The site on this interleukin-17C-like protein from Syngnathinae posed a problem of covering a largely nonpolar surface. Its strands presented aliphatic and aromatic side chains, with an arginine among them, and an antibody Fv had to fit against these without stranding polar groups away from water.

Target: MSRSFDSYVANMSLSPWSYKVSDVASRLPRVISYAHCLTSACLSYPSGGEDATLEVKPIKYQVLVLHRVPNRKPKSNSKKKRMKFRLETETITVGCTCIRHSV

Starting Fv: VH: QVHLQQSGAELLRPGTSVKMSCKASGYPFTLFAIGWTKQRPGHGLEWIGDIYPGDGKTNYNEKFKGKATLTADKSSSTAYMQFSSLTSEDSAIYYCARGIFASEDAFGMAYWGQGTSVTVSS VL: DIILTQDELSNPVTSGESVSISCRSSKSVLFEDEINLLNWFLQRPGQSPQLLIYLASFRHSGVSDRFSGSGSGTDFTLEISRVKAEDVGVYYCQQSLELPLTFGGGTKLEIK

Predicted structure:
């Protein structure tokens, strides 16, 4: 039951973003929401044009996931599951920020 | 570092309301559920409900429907729980906790606040 | 509602020994035939609960490898090896298969 986020902060940011959904059937959690930066340059306030002295950078965060993977060489006991979970991390974008140009 | 800071102890009269807070830091607030749990001496732990701040979706233990109201303020990264019509049975420690995974389904509670003590006295 | 039953430990435990804590569920907590939605917590005296084991067998970050979880379906065990004074407290199991989420009654660990 994933929904669009209330995007007030995302839309009002000088480095705006939208939310997208990652849906991976073999992952727990199956559905992860993440941010997608809408512009490469920061917006100027109050004019709303681009500010060439600043650039947009995504804000990253590592989240815990489990992925279903095949069990290699299951034992002769056929009741053993053919799949198991592997603990992993995924890096997702959680928002966007403005930084000084790195030139 | 994930941290949940809860509001201070409350001493309240029967029939009043209380709203307690849970300020989150160190993680993307909108992407993890926050659950609330009641603990009374001799009664163990009772799950009250949870909220997914991203879209405000809530789940309530039927026992607490109409009693508890869960909300979240994304701009301050703060979850709230309001109790109405307080009785002595509401005297307890209340915990907030962040879910294990970045999901609206909590699957469990990984990081706990320090608890808010509520005392309802006649 | 899913009822989780935890037995009491009959005696305080000697430091350095191993202990097993059981949790029995009134209904299988196996999700999609693969994942047991059963978690373990420790609440030390005067502290908040802390997550030890999630999904029956995965240790939470920072939890000592002296703790291990096992079991499936309805019967679960938390093993604590080389018990230390810091392990004193109440151990709770908790299921996340169905709403309302429910906790076991707790198992108190004391060291003599």
């Amino acid at each position: 039951m994933s929904r669009s986020f209330d995007s007030y902060v995302a839309n009002m940011s000088l480095s705006p973003w939208s939310y997208k959904v990652s849906d991976v059937a073999s992952r727990l959690p199956r559905v992860i929401s993440y941010a997608h930066c809408l512009t490469s340059a920061c917006l100027s306030y109050p004019s709303g044009g681009e500010d060439a002295t600043l650039e947009v950078k995504p804000i990253k965060y590592q989240v815990l996931v489990l992925h279903r993977v095949p069990n290699r060489k299951p034992k002769s006991n056929s009741k053993k599951k053919r799949m198991k979970f592997r603990l992993e991390t995924e890096t997702i974008t959680v928002g966007c920020t403005c930084i000084r140009h790195s030139v | 570092q994930v941290h949940l800071q809860q509001s201070g102890a409350e001493l309240l009269r029967p029939g009043t309301s209380v709203k307690m807070s849970c300020k989150a830091s160190g993680y993307p607030f909108t992407l993890f559920a926050i659950g609330w749990t009641k603990q009374r001496p001799g009664h163990g732990l009772e799950w009250i409900g949870d909220i997914y701040p991203g879209d405000g979706k809530t789940n309530y233990n039927e026992k607490f429907k109409g009693k508890a109201t869960l909300t979240a303020d994304k701009s301050s990264s703060t979850a709230y729980m309001q109790f109405s019509s307080l009785t002595s049975e509401d005297s307890a420690i209340y915990y907030c906790a962040r879910g294990i995974f970045a999901s609206e389904d909590a699957f469990g509670m990984a990081y706990w606040g320090q608890g808010t003590s509520v005392t309802v006295s006649s | 509602d899913i009822i989780l039953t935890q037995d009491e430990l009959s005696n305080p435990v000697t430091s350095g020994e191993s202990v097993s804590i059981s949790c029995r569920s009134s209904k299988s907590v196996l999700f999609e035939d693969e994942i047991n939605l059963l978690n373990w917590f420790l609440q030390r005296p005067g502290q908040s609960p802390q997550l030890l084991i999630y999904l029956a067998s995965f240790r939470h970050s920072g939890v000592s490898d002296r703790f291990s979880g096992s079991g499936s379906g309805t019967d679960f065990t938390l093993e604590i090896s080389r018990v230390k004074a810091e392990d004193v407290g109440v151990y709770y199991c908790q299921q996340s298969l169905e709403l309302p989420l429910t906790f076991g009654g707790g198992t108190k660990l004391e060291i003599k």

Every structure and binding outcome here came from a predictive model, and none was measured. Heavy- and light-chain residues carry the prefixes H: and L:, unprefixed residues are the target's, and numbering runs sequentially along each chain. Each mutant was built on, and compared with, the incumbent, the best design up to that point.

## Mutant 1: H:Y52R/H:G54N

In CDR-H2, H:Tyr52 grazed Phe5 and Ser33, and H:Gly54 grazed Phe5 and Asp6. Replacing both was predicted to be harmful. The mutant had no reliable binding mode, possibly because charged and polar groups made poor neighbours for Phe5.

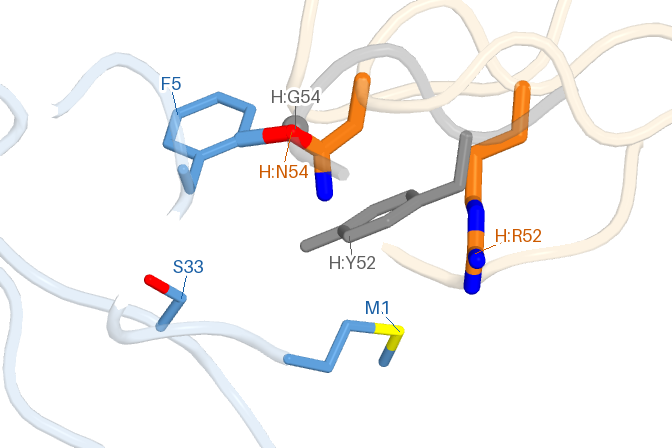
H:Y52R/H:G54N near Met1, Phe5 and Ser33, with old side chains gray, new ones orange and target residues blue. Each close-up shows one of several predicted models, with close polar atoms joined by dashes; the discussion ignores those that don't recur across predictions.

## Mutant 2: H:P28I/H:Y52F

H:Pro28 in CDR-H1 rested against Tyr61 and Val94, while H:Tyr52 sat at the margin. Predicted affinity was lower, and the model could not place the Fv with confidence. Both substitutions kept nonpolar bulk, so losing proline's backbone constraint or tyrosine's hydroxyl may have mattered.

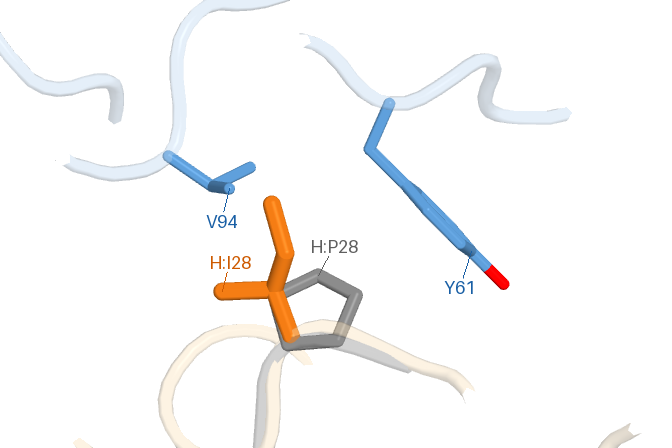
H:P28I beside Tyr61 and Val94, overlaid on the incumbent's pose.

## Mutant 3: H:G54L

H:Gly54 had no side chain to offer Phe5 or Asp6. Leucine there was predicted to be helpful, and this mutant became the incumbent. H:Leu54 lay against Phe5 and Tyr19, and neighbouring H:Asp55 also reached Phe5. The branched side chain probably covered aromatic surface that glycine had left open.

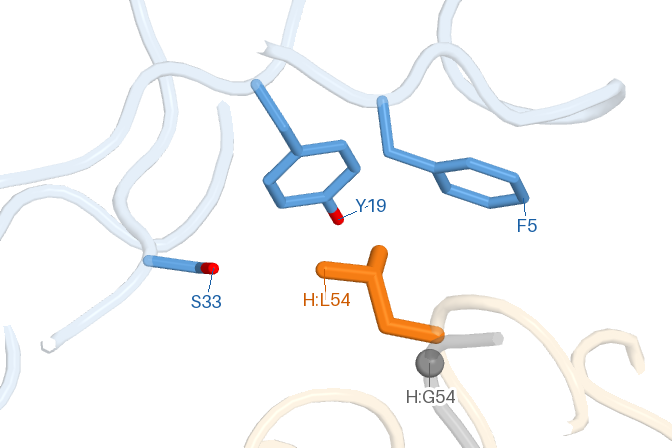
H:G54L with Phe5, Tyr19 and Ser33.

## Mutant 4: L:I35A/L:F58S

L:Ile35 in CDR-L1 contacted Phe85, and L:Phe58 in CDR-L2 contacted Leu66. Shrinking both gave much lower predicted affinity. No dependable pose emerged, plausibly because the light chain had given up hydrophobic contact in two places at once.

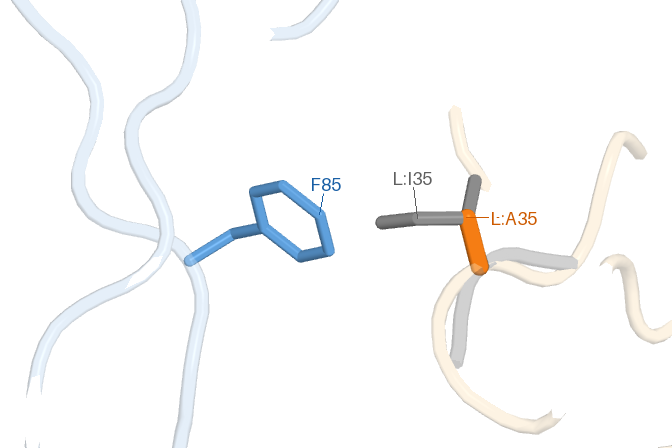
L:I35A next to Phe85, overlaid on the incumbent's pose.

## Mutant 5: H:G26S/H:Y27N/L:I35P

H:Gly26 skimmed Tyr61, H:Tyr27 leaned on it, and L:Ile35 met Phe85. The combination was predicted to be very harmful and left the pose uncertain. Removing an aromatic partner for Tyr61 or distorting CDR-L1 with proline could each have contributed.

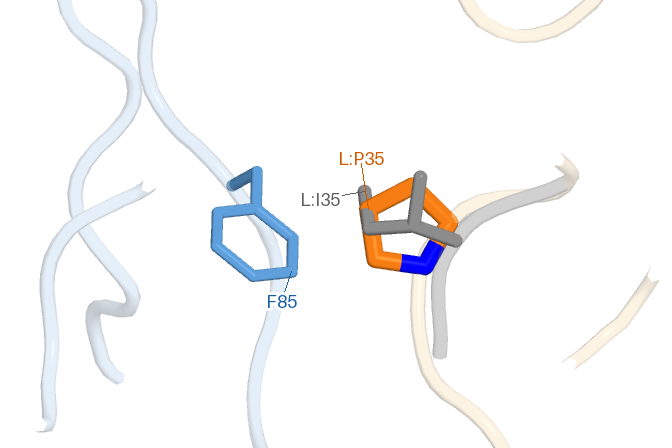
L:I35P next to Phe85, overlaid on the incumbent's pose.

## Mutant 6: H:F101N/L:I35L

H:Phe101 in CDR-H3 nestled among Leu28, Pro29 and Leu64, while L:Ile35 covered Phe85. Predicted affinity fell steeply, and no convincing complex formed in the model. A small amide in that nonpolar cluster seemed the likelier cause, although the isoleucine-to-leucine change was never tested alone.

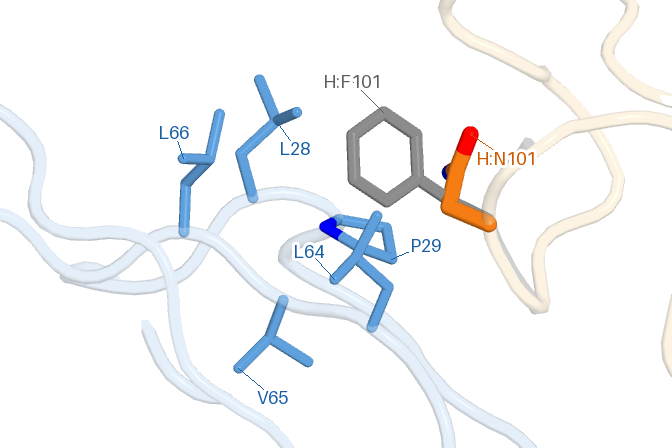
H:F101N among Leu28, Pro29, Leu64, Val65 and Leu66, overlaid on the incumbent's pose.

## Mutant 7: H:T30W/L:Y54N

H:Thr30 only brushed Tyr19, whereas the framework residue L:Tyr54 lay against Leu64. Together the substitutions were predicted to be harmful. H:Trp30 hydrogen-bonded to Tyr19 and pressed against it and Val94, but L:Asn54 made no lasting contact. H:Leu31 also lost Tyr19, and H:Asp55 lost Phe5. The indole may have crowded its neighbours, or the vacancy at Leu64 may have outweighed its gains.

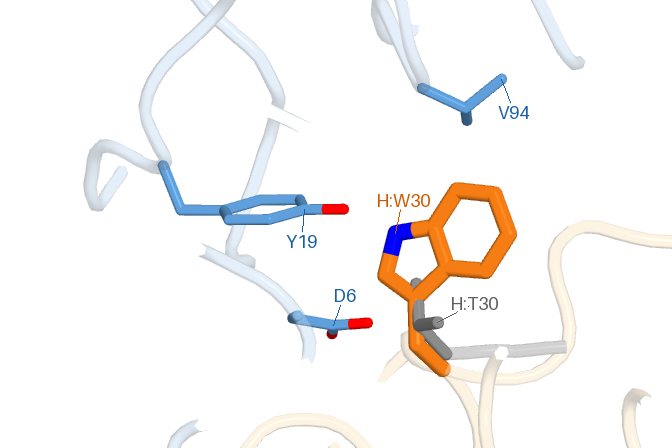
H:T30W with Asp6, Tyr19 and Val94.

## Mutant 8: H:L54F

H:Leu54 bridged Phe5 and Tyr19. With phenylalanine, predicted affinity was lower. The ring contacted Tyr19 and Ser33 but left Phe5, and the contacts of H:Leu31 with Tyr19 and H:Asp55 with Phe5 disappeared. A larger, flat side chain apparently fitted this space less well than leucine.

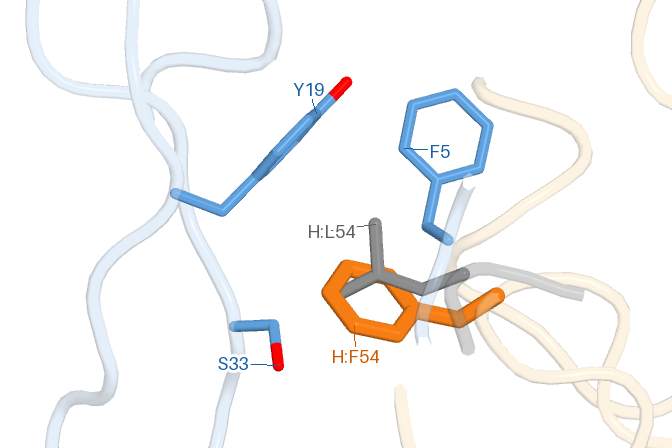
H:L54F with Phe5, Tyr19 and Ser33.

## Mutant 9: H:P28I/H:T30A

H:Pro28 sat against Tyr61 and Val94, and H:Thr30 lay at the edge of Tyr19. The pair was predicted to be strongly harmful. The Fv adopted a different pose, with H:Ile28 against Leu43, Gly49 and Glu50 and making a backbone-to-backbone hydrogen bond with Gly48. H:Ala30 had no stable partner. Proline may have helped hold CDR-H1 in the shape the original site required.

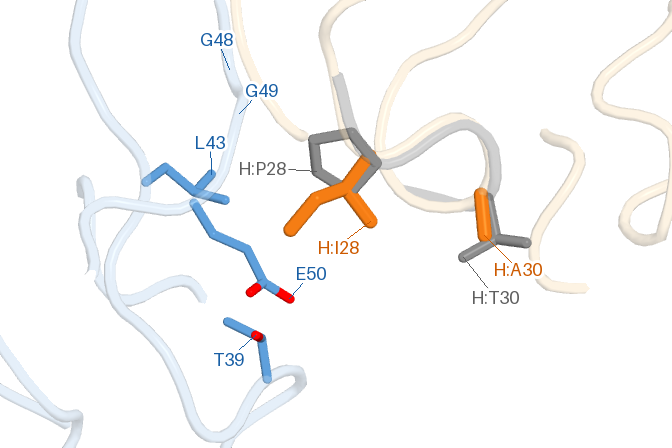
H:P28I/H:T30A near Leu43, Gly48, Gly49 and Glu50, with the incumbent overlaid on the mutant's pose.

## Mutant 10: H:L54N

This substitution put an amide of similar size where H:Leu54 met Phe5 and Tyr19. It lowered predicted affinity. H:Asn54 only grazed Tyr19 and Ser33, and H:Asp55 lost Phe5. Taken with glycine and phenylalanine, this suggested that the position needed both nonpolar character and a suitable shape.

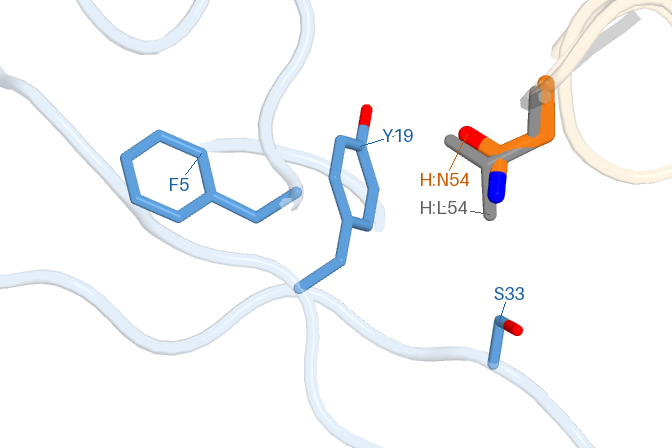
H:L54N with Phe5, Tyr19 and Ser33.

## Mutant 11: H:L54N/L:E34P/L:L55Y

H:Leu54 contacted Phe5 and Tyr19, L:Glu34 lay against Phe85 and formed a salt bridge with Arg68, and L:Leu55 lightly touched Leu28 and Leu66. Predicted affinity was far lower, with no trustworthy pose. H:L54N had been unfavourable alone, and losing the carboxylate beside Arg68 may have deepened the damage, though the light-chain substitutions were not separated.

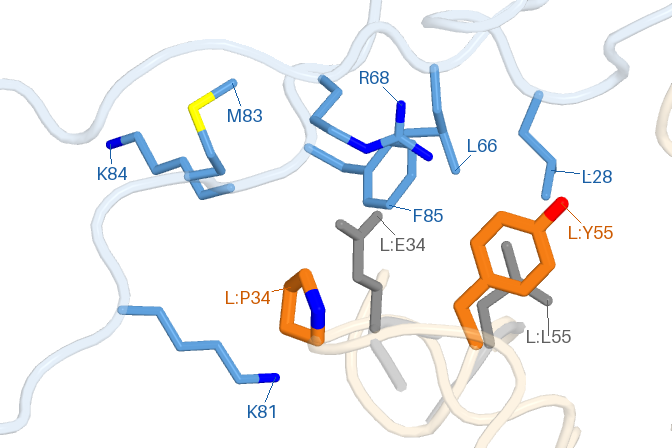
L:E34P/L:L55Y near Leu28, Leu66, Arg68 and Phe85, overlaid on the incumbent's pose.

## Mutant 12: H:Y27I/H:S103K

H:Tyr27 rested on Tyr61, and H:Ser103 in CDR-H3 on Pro29. Changing both was predicted to be very harmful. H:Ile27 scarcely reached Tyr61, H:Lys103 only skimmed Val31, and H:Asp55 lost Phe5. New contacts appeared (H:Lys74 with Asp6, L:Leu55 with Leu66, and a hydrogen bond from H:Arg98 to Tyr61), but evidently did not make up for trading away the aromatic ring and the compact serine.

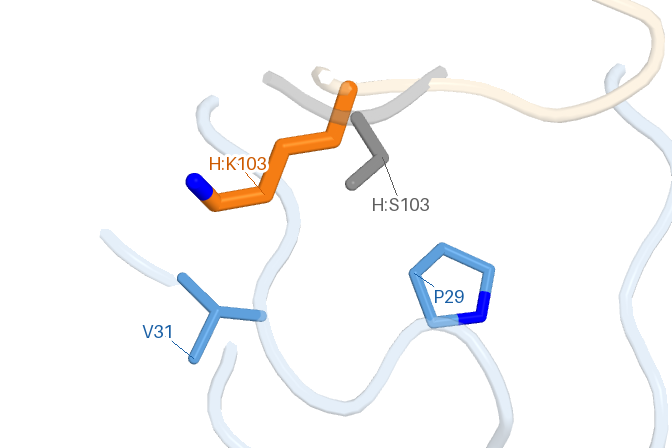
H:S103K with Pro29 and Val31.

## Mutant 13: H:P28M/L:F58Y

H:Pro28 contacted Tyr61 and Val94, and L:Phe58 contacted Leu66. A large drop in predicted affinity followed, and the binding mode was unresolved. Flexible methionine may have loosened CDR-H1, or the added hydroxyl may have sat poorly by Leu66.

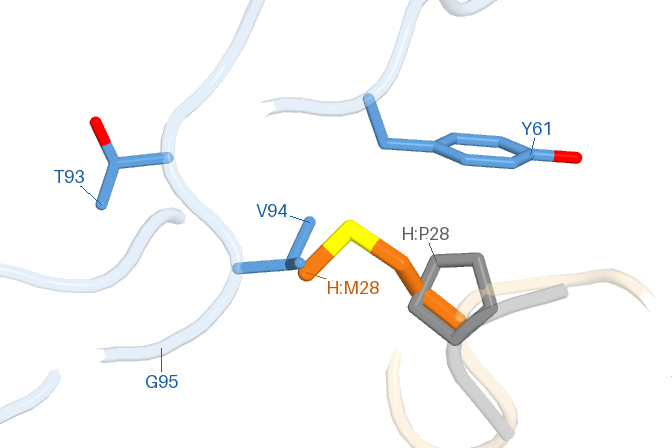
H:P28M near Tyr61, Thr93, Val94 and Gly95, overlaid on the incumbent's pose.

## Mutant 14: H:T30A/L:H60Q

H:Thr30 brushed Tyr19, and L:His60 in CDR-L2 had no persistent target contact. Predicted affinity was higher, making this the incumbent. H:Ala30 still only brushed Tyr19 and L:Gln60 remained unengaged, so the contacts did not explain the gain. Alanine's acceptability here did point to H:P28I as the likelier problem in mutant 9.

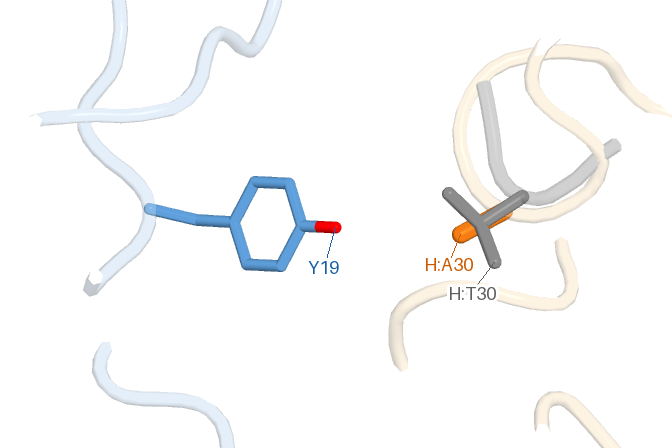
H:T30A beside Tyr19.

## Mutant 15: H:E104A/H:A106L/L:D33E

None of H:Glu104 and H:Ala106 in CDR-H3 or L:Asp33 in CDR-L1 held a steady contact in the incumbent. The three substitutions were predicted to be helpful and were kept. The new residues made no steady contact either, but L:Glu34 gained one with Met83. An indirect adjustment of the loops was possible, and no single substitution could be credited.

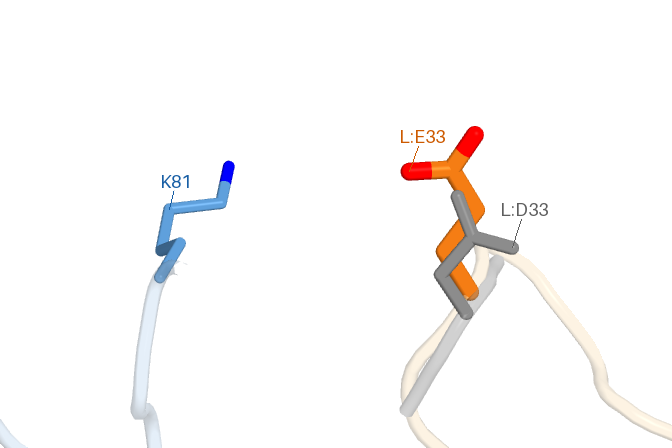
L:D33E near Lys81.

## What the target wanted

Mutant 15 was the best design overall. It carried H:T30A/H:G54L/H:E104A/H:A106L/L:D33E/L:H60Q, with a confidently modelled interface and much higher predicted affinity than the starting Fv.

Final Fv: VH: QVHLQQSGAELLRPGTSVKMSCKASGYPFALFAIGWTKQRPGHGLEWIGDIYPLDGKTNYNEKFKGKATLTADKSSSTAYMQFSSLTSEDSAIYYCARGIFASADLFGMAYWGQGTSVTVSS VL: DIILTQDELSNPVTSGESVSISCRSSKSVLFEEEINLLNWFLQRPGQSPQLLIYLASFRQSGVSDRFSGSGSGTDFTLEISRVKAEDVGVYYCQQSLELPLTFGGGTKLEIK

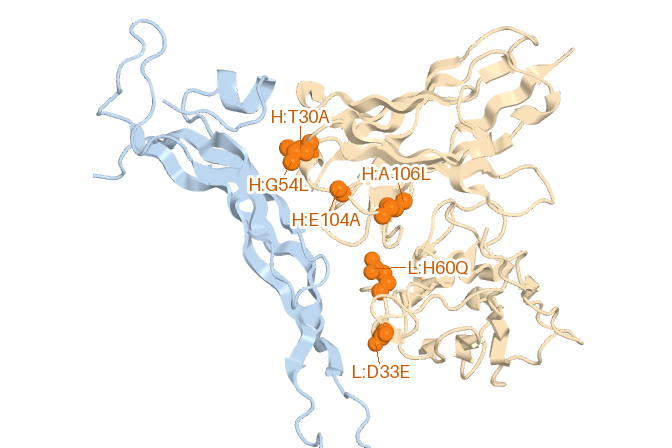
The final complex, with the target pale blue, the Fv pale orange and side chains that differ from the start shown as orange spheres.

The predictions favoured a broad hydrophobic footprint. In CDR-H1, aromatic H:Tyr27 and H:Phe32 and rigid H:Pro28 covered Tyr61, Val63 and Val94, while H:Leu31 met Tyr19, Ser33 and Val94. The best-isolated preference was at H:54, where leucine beside Tyr19 outperformed glycine, asparagine and phenylalanine. CDR-H3 supplied aromatic H:Phe101 for Pro29, Leu64 and Val65, and H:Phe107 for Leu28, with small H:Ala102 and H:Ser103 against Val63 and Pro29.

On the light chain, the favoured design kept aliphatic L:Ile35 against Leu28 and Phe85, and aromatic L:Tyr54 and L:Phe58 against Leu64 and Leu66. Arg68 was paired with the carboxylates of L:Glu32 and L:Glu34.

The predictions disfavoured replacing H:Pro28, shrinking the hydrophobic contact residues or making them polar, removing the acid at L:34, and placing bulky side chains at H:30 or H:103. These cautions all rested on combined substitutions, so they were less certain position by position than the preference for leucine at H:54.